Designing a minibinder for a LytR/AlgR response regulator

The target is a LytR/AlgR family response regulator transcription factor from Emticicia, or possibly one domain of it. The site is a surface of beta strands and neighbouring loops, and the binder is a 64-residue miniprotein.

Target sequence: MKTIENIHVGSRTYVPPETIVMIQSDANYSLIYLVNGQKFIVSTCLKILEKRFAVINSFARVHKSFLVNLDYFKSYQEGHFLLENDLICIVSRRKFKRLREDNRVNLLND

Starting binder: MVTLYIEMFYNDELFLEVTVEMETDDEKEILKEVRKYEPKFRKELSKKTGLDSENFELIVQIIE

Predicted starting complex, target first:
């Protein structure tokens, strides 16, 4: 791989999944939010990224515009997840109940 | 105040690298700016290289 002197980015870019809090769709772009506070815009759509992250159990497509790493879930309030770094995404009540029934989220706070 | 570090790649090779300064950190305004530049960059790269403009991939790092 010829990436030592160049940033290796594109369809084969390696992003450690444990560093991603969430990915948000905006039309043809995806906005990737990292746990260290960094943000990237990529021209790869969320549908494609969802497929690439499907092998990672902590990732869930919770909304048409949001793919989230559930390891960073903090709480659910009024149709929204609160995630690490104060990030917020839309999750319907039905979808949230389904995730709880499947033991995909652990709600520890009241 | 953010800096956009914009890169365009073809088959993992870097072809374009541009820095843009913006006075706003509003993500909607940043995306609007990127949408403004992207087609211009694709046209320029396609002309210079003869490669299909749609096969370039864009990555923007947002630096605060």
């Amino acid at each position: 791989m010829k990436t030592i002197e160049n940033i290796h980015v594109g369809s084969r870019t390696y992003v450690p999944p444990e560093t991603i809090v969430m990915i948000q769709s905006d039309a043809n772009y995806s906005l990737i939010y990292l746990v260290n506070g960094q943000k990237f815009i990529v021209s790869t759509c969320l549908k494609i990224l969802e497929k690439r992250f499907a092998v990672i159990n902590s990732f869930a497509r919770v909304h048409k515009s949001f793919l989230v790493n559930l390891d960073y879930f903090k709480s659910y309030q009024e149709g929204h997840f609160l995630l690490e770094n104060d990030l917020i995404c839309i999750v319907s009540r039905r979808k949230f109940k389904r995730l709880r029934e499947d033991n995909r989220v652990n709600l520890l706070n009241d | 105040m953010v800096t956009l570090y914009i890169e365009m790649f073809y088959n993992d090779e870097l072809f374009l690298e541009v820095t843009v300064e913006m006075e706003t950190d509003d993500e909607k305004e940043i995306l609007k700016e990127v949408r403004k530049y992207e087609p211009k960059f694709r046209k320029e790269l396609s002309k210079k290289t003869g490669l299909d403009s749609e096969n370039f991939e864009l990555i923007v790092q947002i630096i605060e």

All structures and binding effects here are computed, and would need experiments to confirm them.

At the start, the binder's third strand pairs with the target's backbone at Lys39, Ile41 and Ser43, while its helix lies across the target's Asp26, Tyr29 and Leu31. Each trial mutates the best design so far and is compared with it.

Trial 1. The binder's Glu27 touches the target's Leu31, Tyr33 and Lys39, and its own Leu31 and Ile62 both touch target Ile41. How do asparagine in place of Glu27, glutamate in place of Leu31 and phenylalanine in place of Ile62 affect the favourability of binding?

Prediction: It goes down sharply. Glu31 puts a negative charge beside target Asp26, and both a salt bridge and a backbone hydrogen bond to target Lys39 disappear. Any of these could contribute.

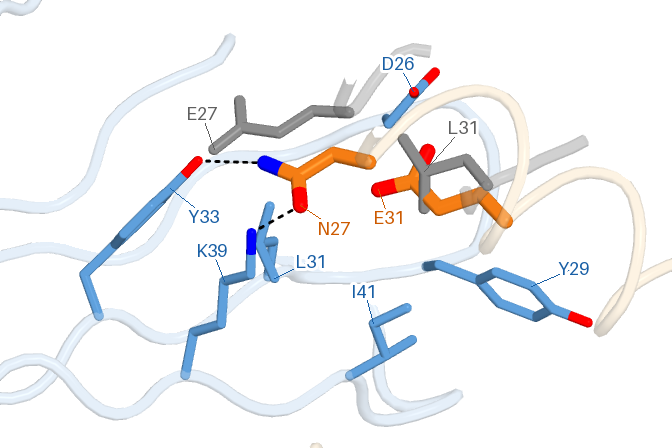
Asparagine 27 and glutamate 31 near target Asp26 and Lys39, with old side chains gray, new ones orange and target residues blue. Only one of the repeated predictions is pictured each time, with dashes for its possible hydrogen bonds; only those that persist from model to model count as bonds in the text.

Trial 2. Binder Asp12 has no steady contact, while Ile62 pairs with target Lys39. Is the effect of glutamine in place of Asp12 and histidine in place of Ile62 positive, negative or null?

Prediction: Strongly negative. The binder shifts, and Gln12 hydrogen-bonds to target Ser11 and Tyr14. His62 holds no steady contact, suggesting that the strand's end has come loose.

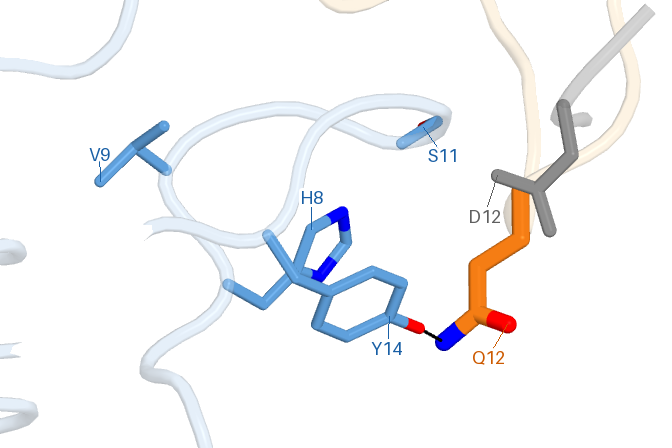
Glutamine in place of Asp12, near target Ser11 and Tyr14.

Trial 3. Binder Glu38 hydrogen-bonds to target Tyr29, and Leu58 pairs with target Ser43. What should we expect from glutamine in place of Glu38 and phenylalanine in place of Leu58?

Prediction: Diminished binding. Phe58 adds packing on target Tyr29, Ile41 and Ser43, but binder Gln38 and Val34 lose hold of Tyr29. The helix's grip may matter more than the added bulk.

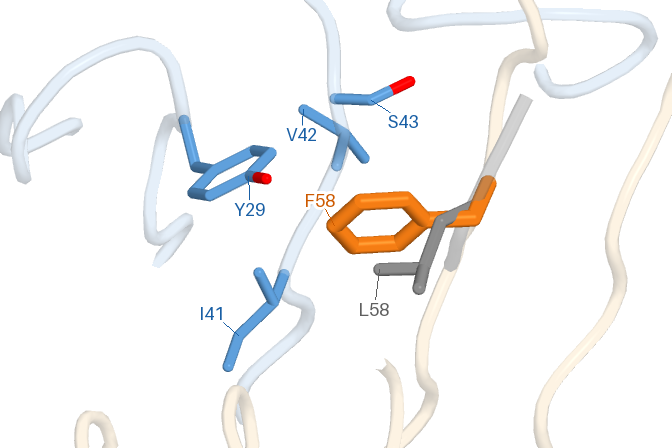
Phenylalanine in place of Leu58, near target Tyr29, Ile41 and Ser43.

Trial 4. Binder Glu27 bonds to target Tyr33 and Lys39, and binder Leu31 rests on target Asp26 and Ile41. Is binding better with proline in place of Glu27 and phenylalanine in place of Leu31?

Prediction: Yes, better, and both mutations are carried forward. Pro27 touches only the target's Leu31, while Phe31 spreads over target Asp26, Tyr29, Leu31 and Ile41. The broad ring plausibly outweighs the lost polar bonds, though neither mutation is tested alone.

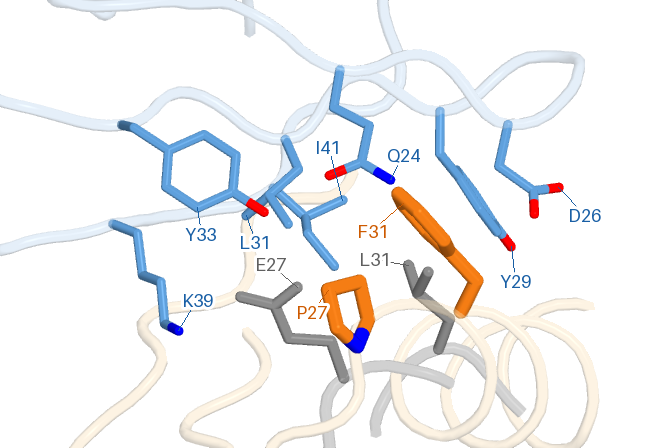
Phenylalanine 31 and proline 27, near target Tyr29, Leu31 and Ile41.

Trial 5. Binder Glu17 has no steady contact, and Ile59 now rests on target Ser11. Can we put lysine in place of Glu17 and valine in place of Ile59 without losing binding?

Prediction: Yes, binding should hold steady. Lys17 makes no steady contact and Val59 only grazes the target, so neither seems to bear much load. Neither is kept.

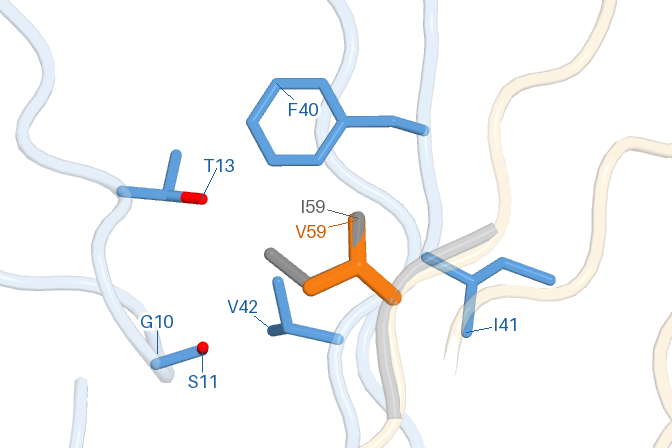
Valine in place of Ile59, near target Ser11 and Val42.

Trial 6. Binder Asn55 sits in a loop without steady target contact, and Ile59 touches target Ser11. What do glycine in place of Asn55 and valine in place of Ile59 do to affinity?

Prediction: They leave it about unchanged and are not kept. Gly55 gains no contact, and the shorter valine gives up packing that appears dispensable.

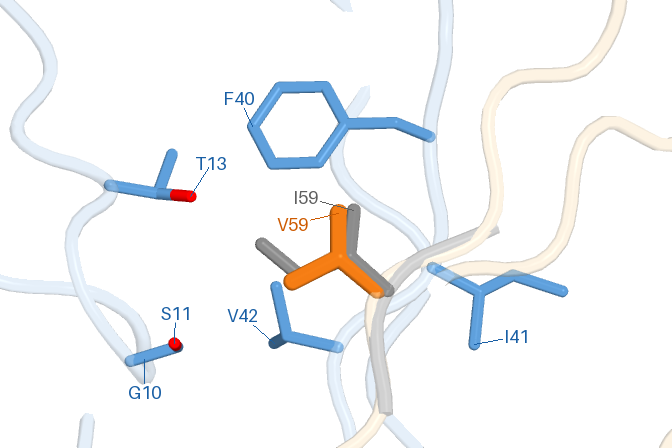
Valine in place of Ile59, near target Thr13 and Phe40.

Trial 7. Binder Asn11 has no steady contact, and Ile30 just brushes target Ile41. How does the favourability of binding respond to serine in place of Asn11 and proline in place of Ile30?

Prediction: It falls steeply. Contacts at both positions are unchanged, but binder Pro27 leaves the target's Leu31. Proline lacks a backbone amide hydrogen, so it may distort the helix here while being tolerated nearer its start, at position 27.

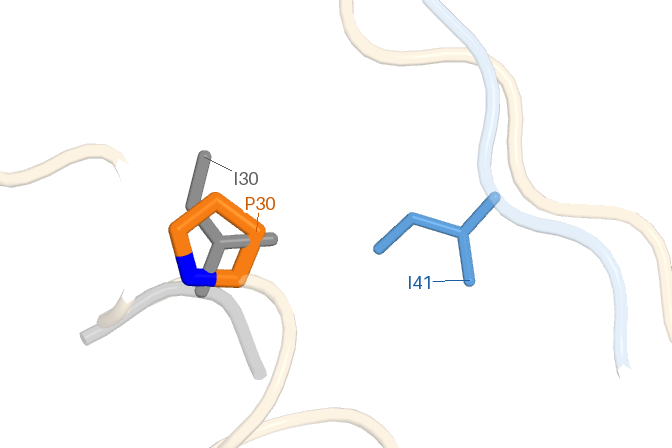
Proline in place of Ile30, near target Ile41.

Trial 8. Binder Glu7, Lys47 and Asn55 make no steady target contact. Is the effect of aspartate, glutamate and glycine in their respective places positive, negative or null?

Prediction: Essentially null, and none is kept. The new residues also stay off the target, which probably explains why. Binder Ile59 loses its contact with target Ser11 at no evident cost.

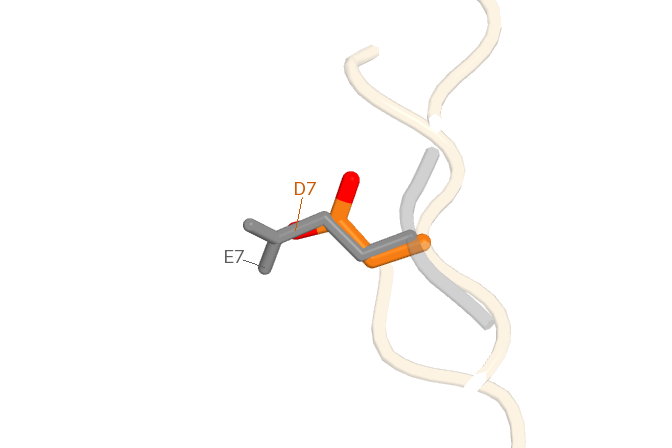
Aspartate in place of Glu7, with no target residue close enough to draw.

Trial 9. Binder Asp52 lies in a loop off the interface, while Ile59 meets target Ser11. What is the expected effect of proline in place of Asp52 and valine in place of Ile59?

Prediction: No real effect, so the best design so far stands. Pro52 stays off the target and Val59 skims it. The loop presumably accommodates proline's rigidity.

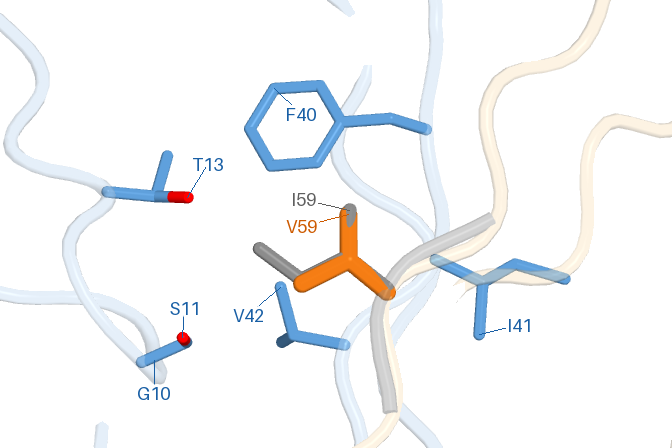
Valine in place of Ile59, near target Ser11 and Ile41.

Trial 10. Binder Glu57, Val60 and Ile62 hydrogen-bond to the target's backbone at Ser11, Ile41 and Lys39. Is binding better with leucine in place of Glu57, methionine in place of Val60 and lysine in place of Ile62?

Prediction: No, far worse. No reliable bound arrangement emerges, so there are no new contacts to read. Changing three residues of the pairing strand may undermine its fit.

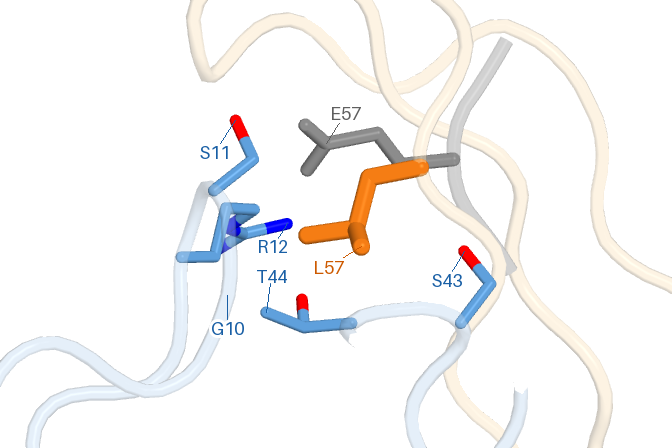
Leucine in place of Glu57, near target Ser11 and Ser43.

Trial 11. Binder Phe31 and Glu38 both touch target Tyr29, and Leu58 pairs with target Ser43. Can we safely put histidine in place of Phe31, phenylalanine in place of Glu38 and methionine in place of Leu58?

Prediction: No, binding likely drops a long way. His31 hydrogen-bonds to target Asp26 but leaves Tyr29. Phe38 and Met58 both lean on that tyrosine, yet phenylalanine cannot hydrogen-bond to it. The missing bond and the more polar ring at 31 are plausible causes.

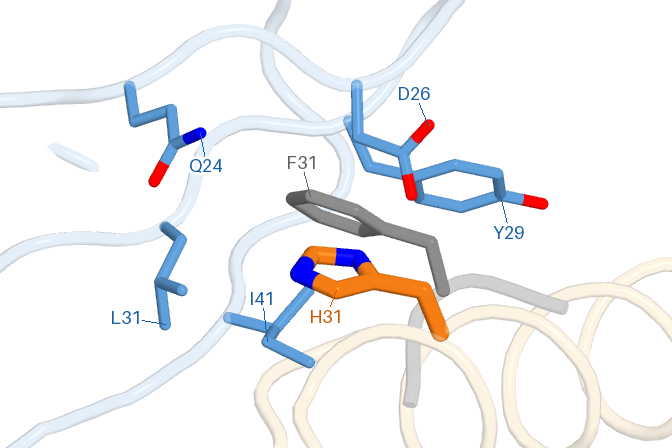
Histidine in place of Phe31, near target Asp26 and Tyr29.

Trial 12. Binder Phe15 has no steady contact, Glu38 hydrogen-bonds to target Tyr29, and Ile59 touches target Ser11. What do tyrosine in place of Phe15, histidine in place of Glu38 and valine in place of Ile59 do to affinity?

Prediction: They raise it, and all three are carried forward. His38 keeps both the bond and the packing with Tyr29, while binder Phe31 gains target Gln24 and binder Val34 gains target Ile41. Tyr15 stays off the target and Val59 looks neutral in earlier trials. That points toward histidine, a ring that can also hydrogen-bond, without isolating it.

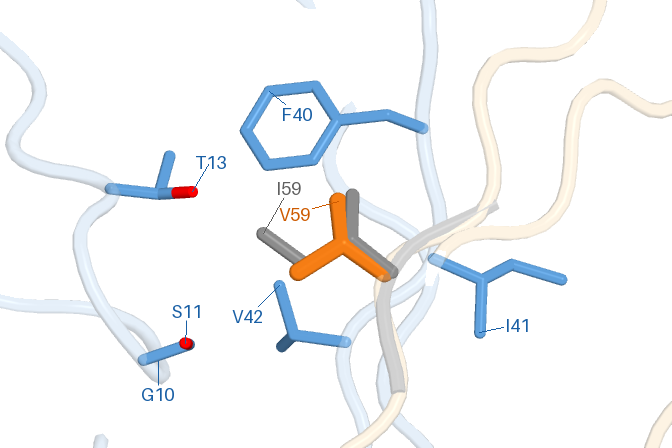
Valine in place of Ile59, near target Ser11, Thr13 and Val42.

Trial 13. Binder Val18 is off the interface, while Leu58 and Val60 pair with target Ser43 and Ile41. How is the favourability of binding affected by alanine in place of Val18, valine in place of Leu58 and alanine in place of Val60?

Prediction: It goes down greatly. The backbone bonds survive and Val58 touches target Tyr29, but Ala60 no longer packs against Ile41. Trimming two valines may leave gaps both at the interface and within the binder.

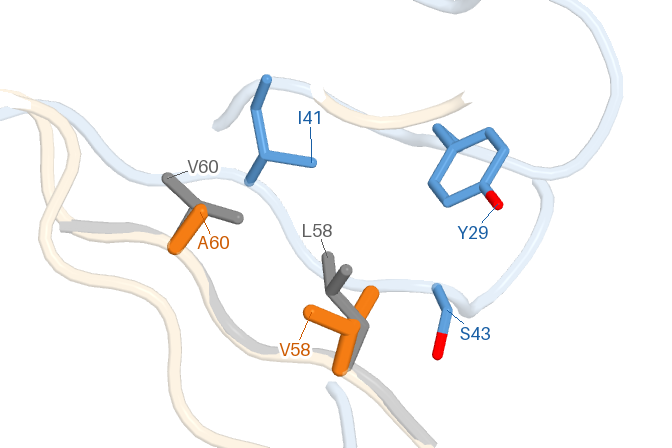
Valine 58 and alanine 60, near target Tyr29, Ile41 and Ser43.

Trial 14. Binder Met8 has no steady contact, and Leu58 bonds through its backbone to target Ser43. Is the effect of valine in place of both Met8 and Leu58 positive, negative or null?

Prediction: Heavily negative. Val58 touches target Tyr29, but binder Arg35 and His38 lose their contacts with it. Val8 stays off the target, so any effect it has may come through the internal packing that positions the helix.

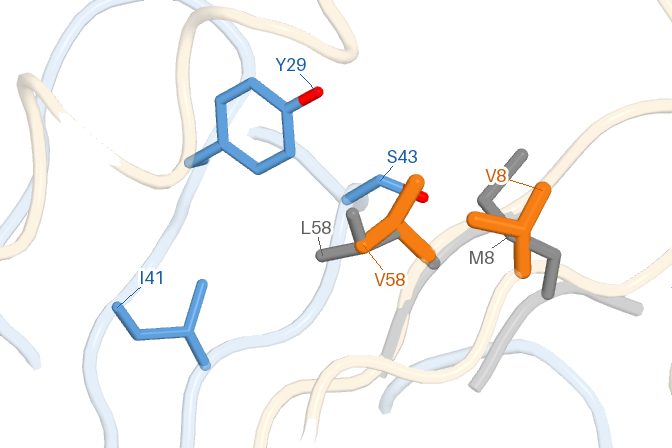
Valines in place of Leu58 and Met8, with target Tyr29, Ile41 and Ser43.

Trial 15. Binder Pro39 grazes target Tyr29, and Lys47 has no steady contact. What should we expect from alanine in place of Pro39 and glutamate in place of Lys47?

Prediction: Little or no effect, and neither is kept. Both new residues are off the interface, suggesting peripheral positions. Binder Val60 loses its packing on target Ile41 without apparent penalty.

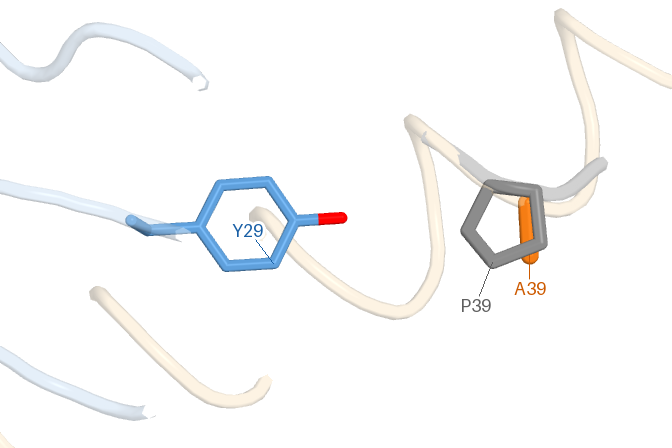
Alanine in place of Pro39, near target Tyr29.

Trial 16. Binder Phe9 rests on target Ser11 and Arg12, Asp25 brushes target Lys39, and Glu57 bonds to target Ser11. Is binding better with arginine in place of Phe9, proline in place of Asp25 and arginine in place of Glu57?

Prediction: No, worse. The binder shifts, Arg9 scarcely reaches Ser11, Pro25 has no steady contact, and Arg57 bonds to target Thr44 instead. Two added positive charges may be unwelcome near the target loop carrying Arg12.

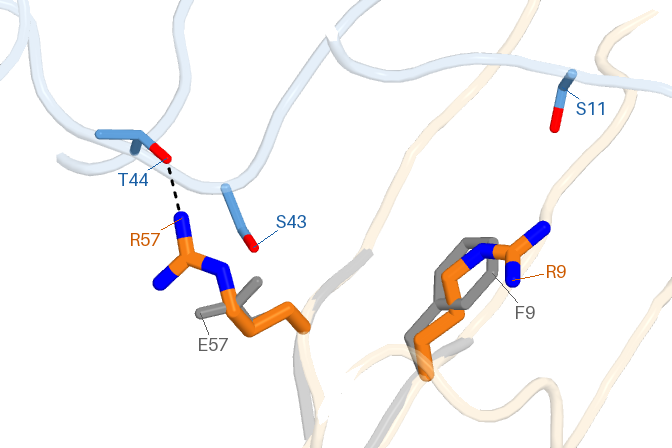
Arginines in place of Glu57 and Phe9, near target Ser11, Ser43 and Thr44, with the old binder laid onto the new pose.

Trial 17. Binder Arg42 has no steady contact, and Leu58 pairs with target Ser43. Can we put alanine in place of Arg42 and valine in place of Leu58 without losing binding?

Prediction: Yes, it should hold steady, though neither is kept. Ala42 stays off the target, and Val58 retains the backbone bonds while touching target Tyr29. Its tolerance here suggests that the accompanying mutations drive the losses in trials 13 and 14.

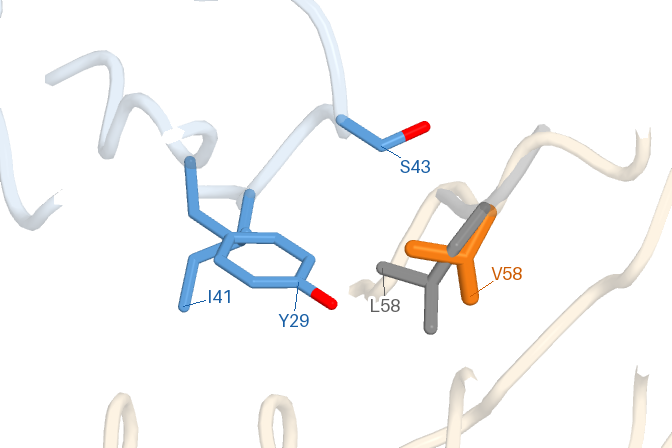
Valine in place of Leu58, near target Tyr29 and Ser43.

Trial 18. Binder Asp12 now bonds to the backbone of target Arg12, Glu57 to that of Ser11, and Leu58 to that of Ser43. What do serine in place of Asp12, tryptophan in place of Glu57 and serine in place of Leu58 do to affinity?

Prediction: They lower it greatly. Trp57 makes broad contact, including target Gly10, Thr13 and Val42, but the bonds to Arg12 and Ser11 vanish. Ser58 still pairs with the target, though its small polar side chain may support the binder's fold poorly.

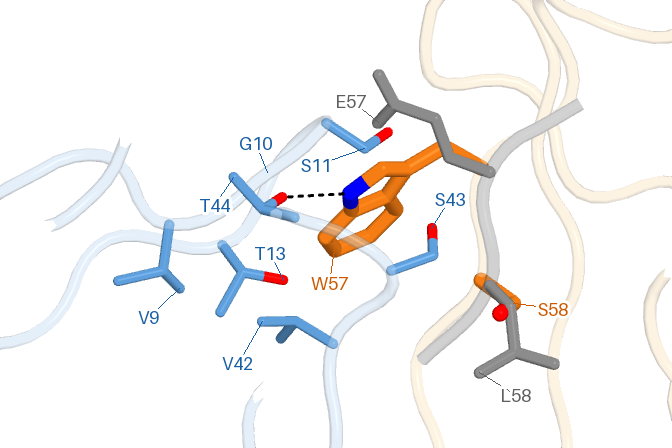
Tryptophan 57 and serine 58, near target Ser11, Val42 and Ser43.

Trial 19. Binder Pro27 touches target Leu31, Val34 rests on target Tyr29 and Ile41, and Arg35 forms a salt bridge with target Asp26. How do phenylalanine in place of Pro27, tryptophan in place of Val34 and asparagine in place of Arg35 affect the favourability of binding?

Prediction: It drops sharply. Phe27 additionally reaches target Tyr33 and Lys39, and Trp34 keeps valine's partners, but the salt bridge is gone and binder Phe31 loses target Gln24 and Tyr29. Lost charge pairing and crowding are both plausible causes.

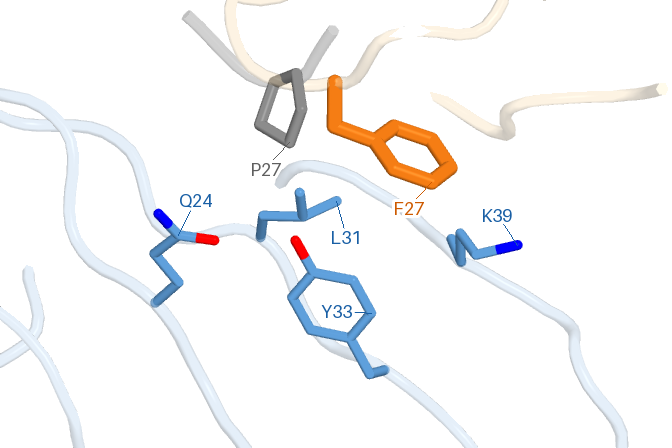
Phenylalanine in place of Pro27, near target Leu31, Tyr33 and Lys39.

The best design overall comes from trial 12 and carries Tyr15, Pro27, Phe31, His38 and Val59. It is predicted to bind far better than the start, with a confidently modelled interface.

Final binder: MVTLYIEMFYNDELYLEVTVEMETDDPKEIFKEVRKYHPKFRKELSKKTGLDSENFELVVQIIE

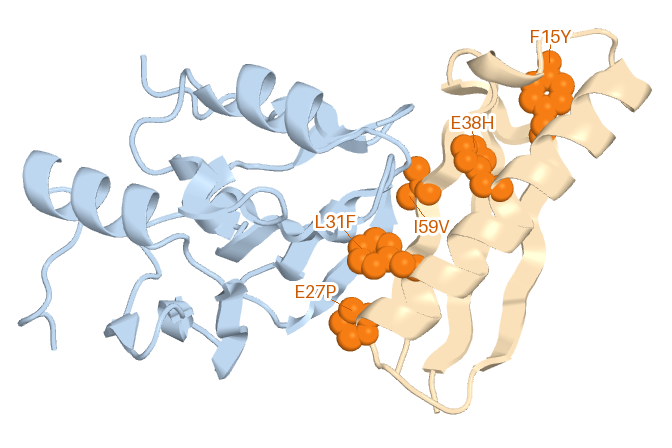
The final complex, with the target pale blue, the binder pale orange and side chains that differ from the start as orange spheres.

The predictions favour a binder strand paired with the target's Lys39, Ile41 and Ser43, with aliphatic side chains at binder positions 58, 60 and 62. Acidic residues flank this pairing: binder Glu64 meets target Lys39, while binder Glu57 and Asp12, alongside Phe9, hold the target's loop at Ser11 and Arg12.

On the binder's helix, they favour proline at 27 together with a nonpolar aromatic ring at 31, a compact hydrophobic residue at 34, arginine at 35 opposite target Asp26, and a residue at 38 that both packs against and hydrogen-bonds to target Tyr29.

Although every trial combines mutations, the predictions argue against negative charge beside target Asp26, proline at binder position 30, replacing binder Glu57 or Ile62, and shrinking binder Met8, Val18 or Val60. Larger side chains that add contacts while existing hydrogen bonds are lost usually fare poorly, so extra contact alone is a weak guide.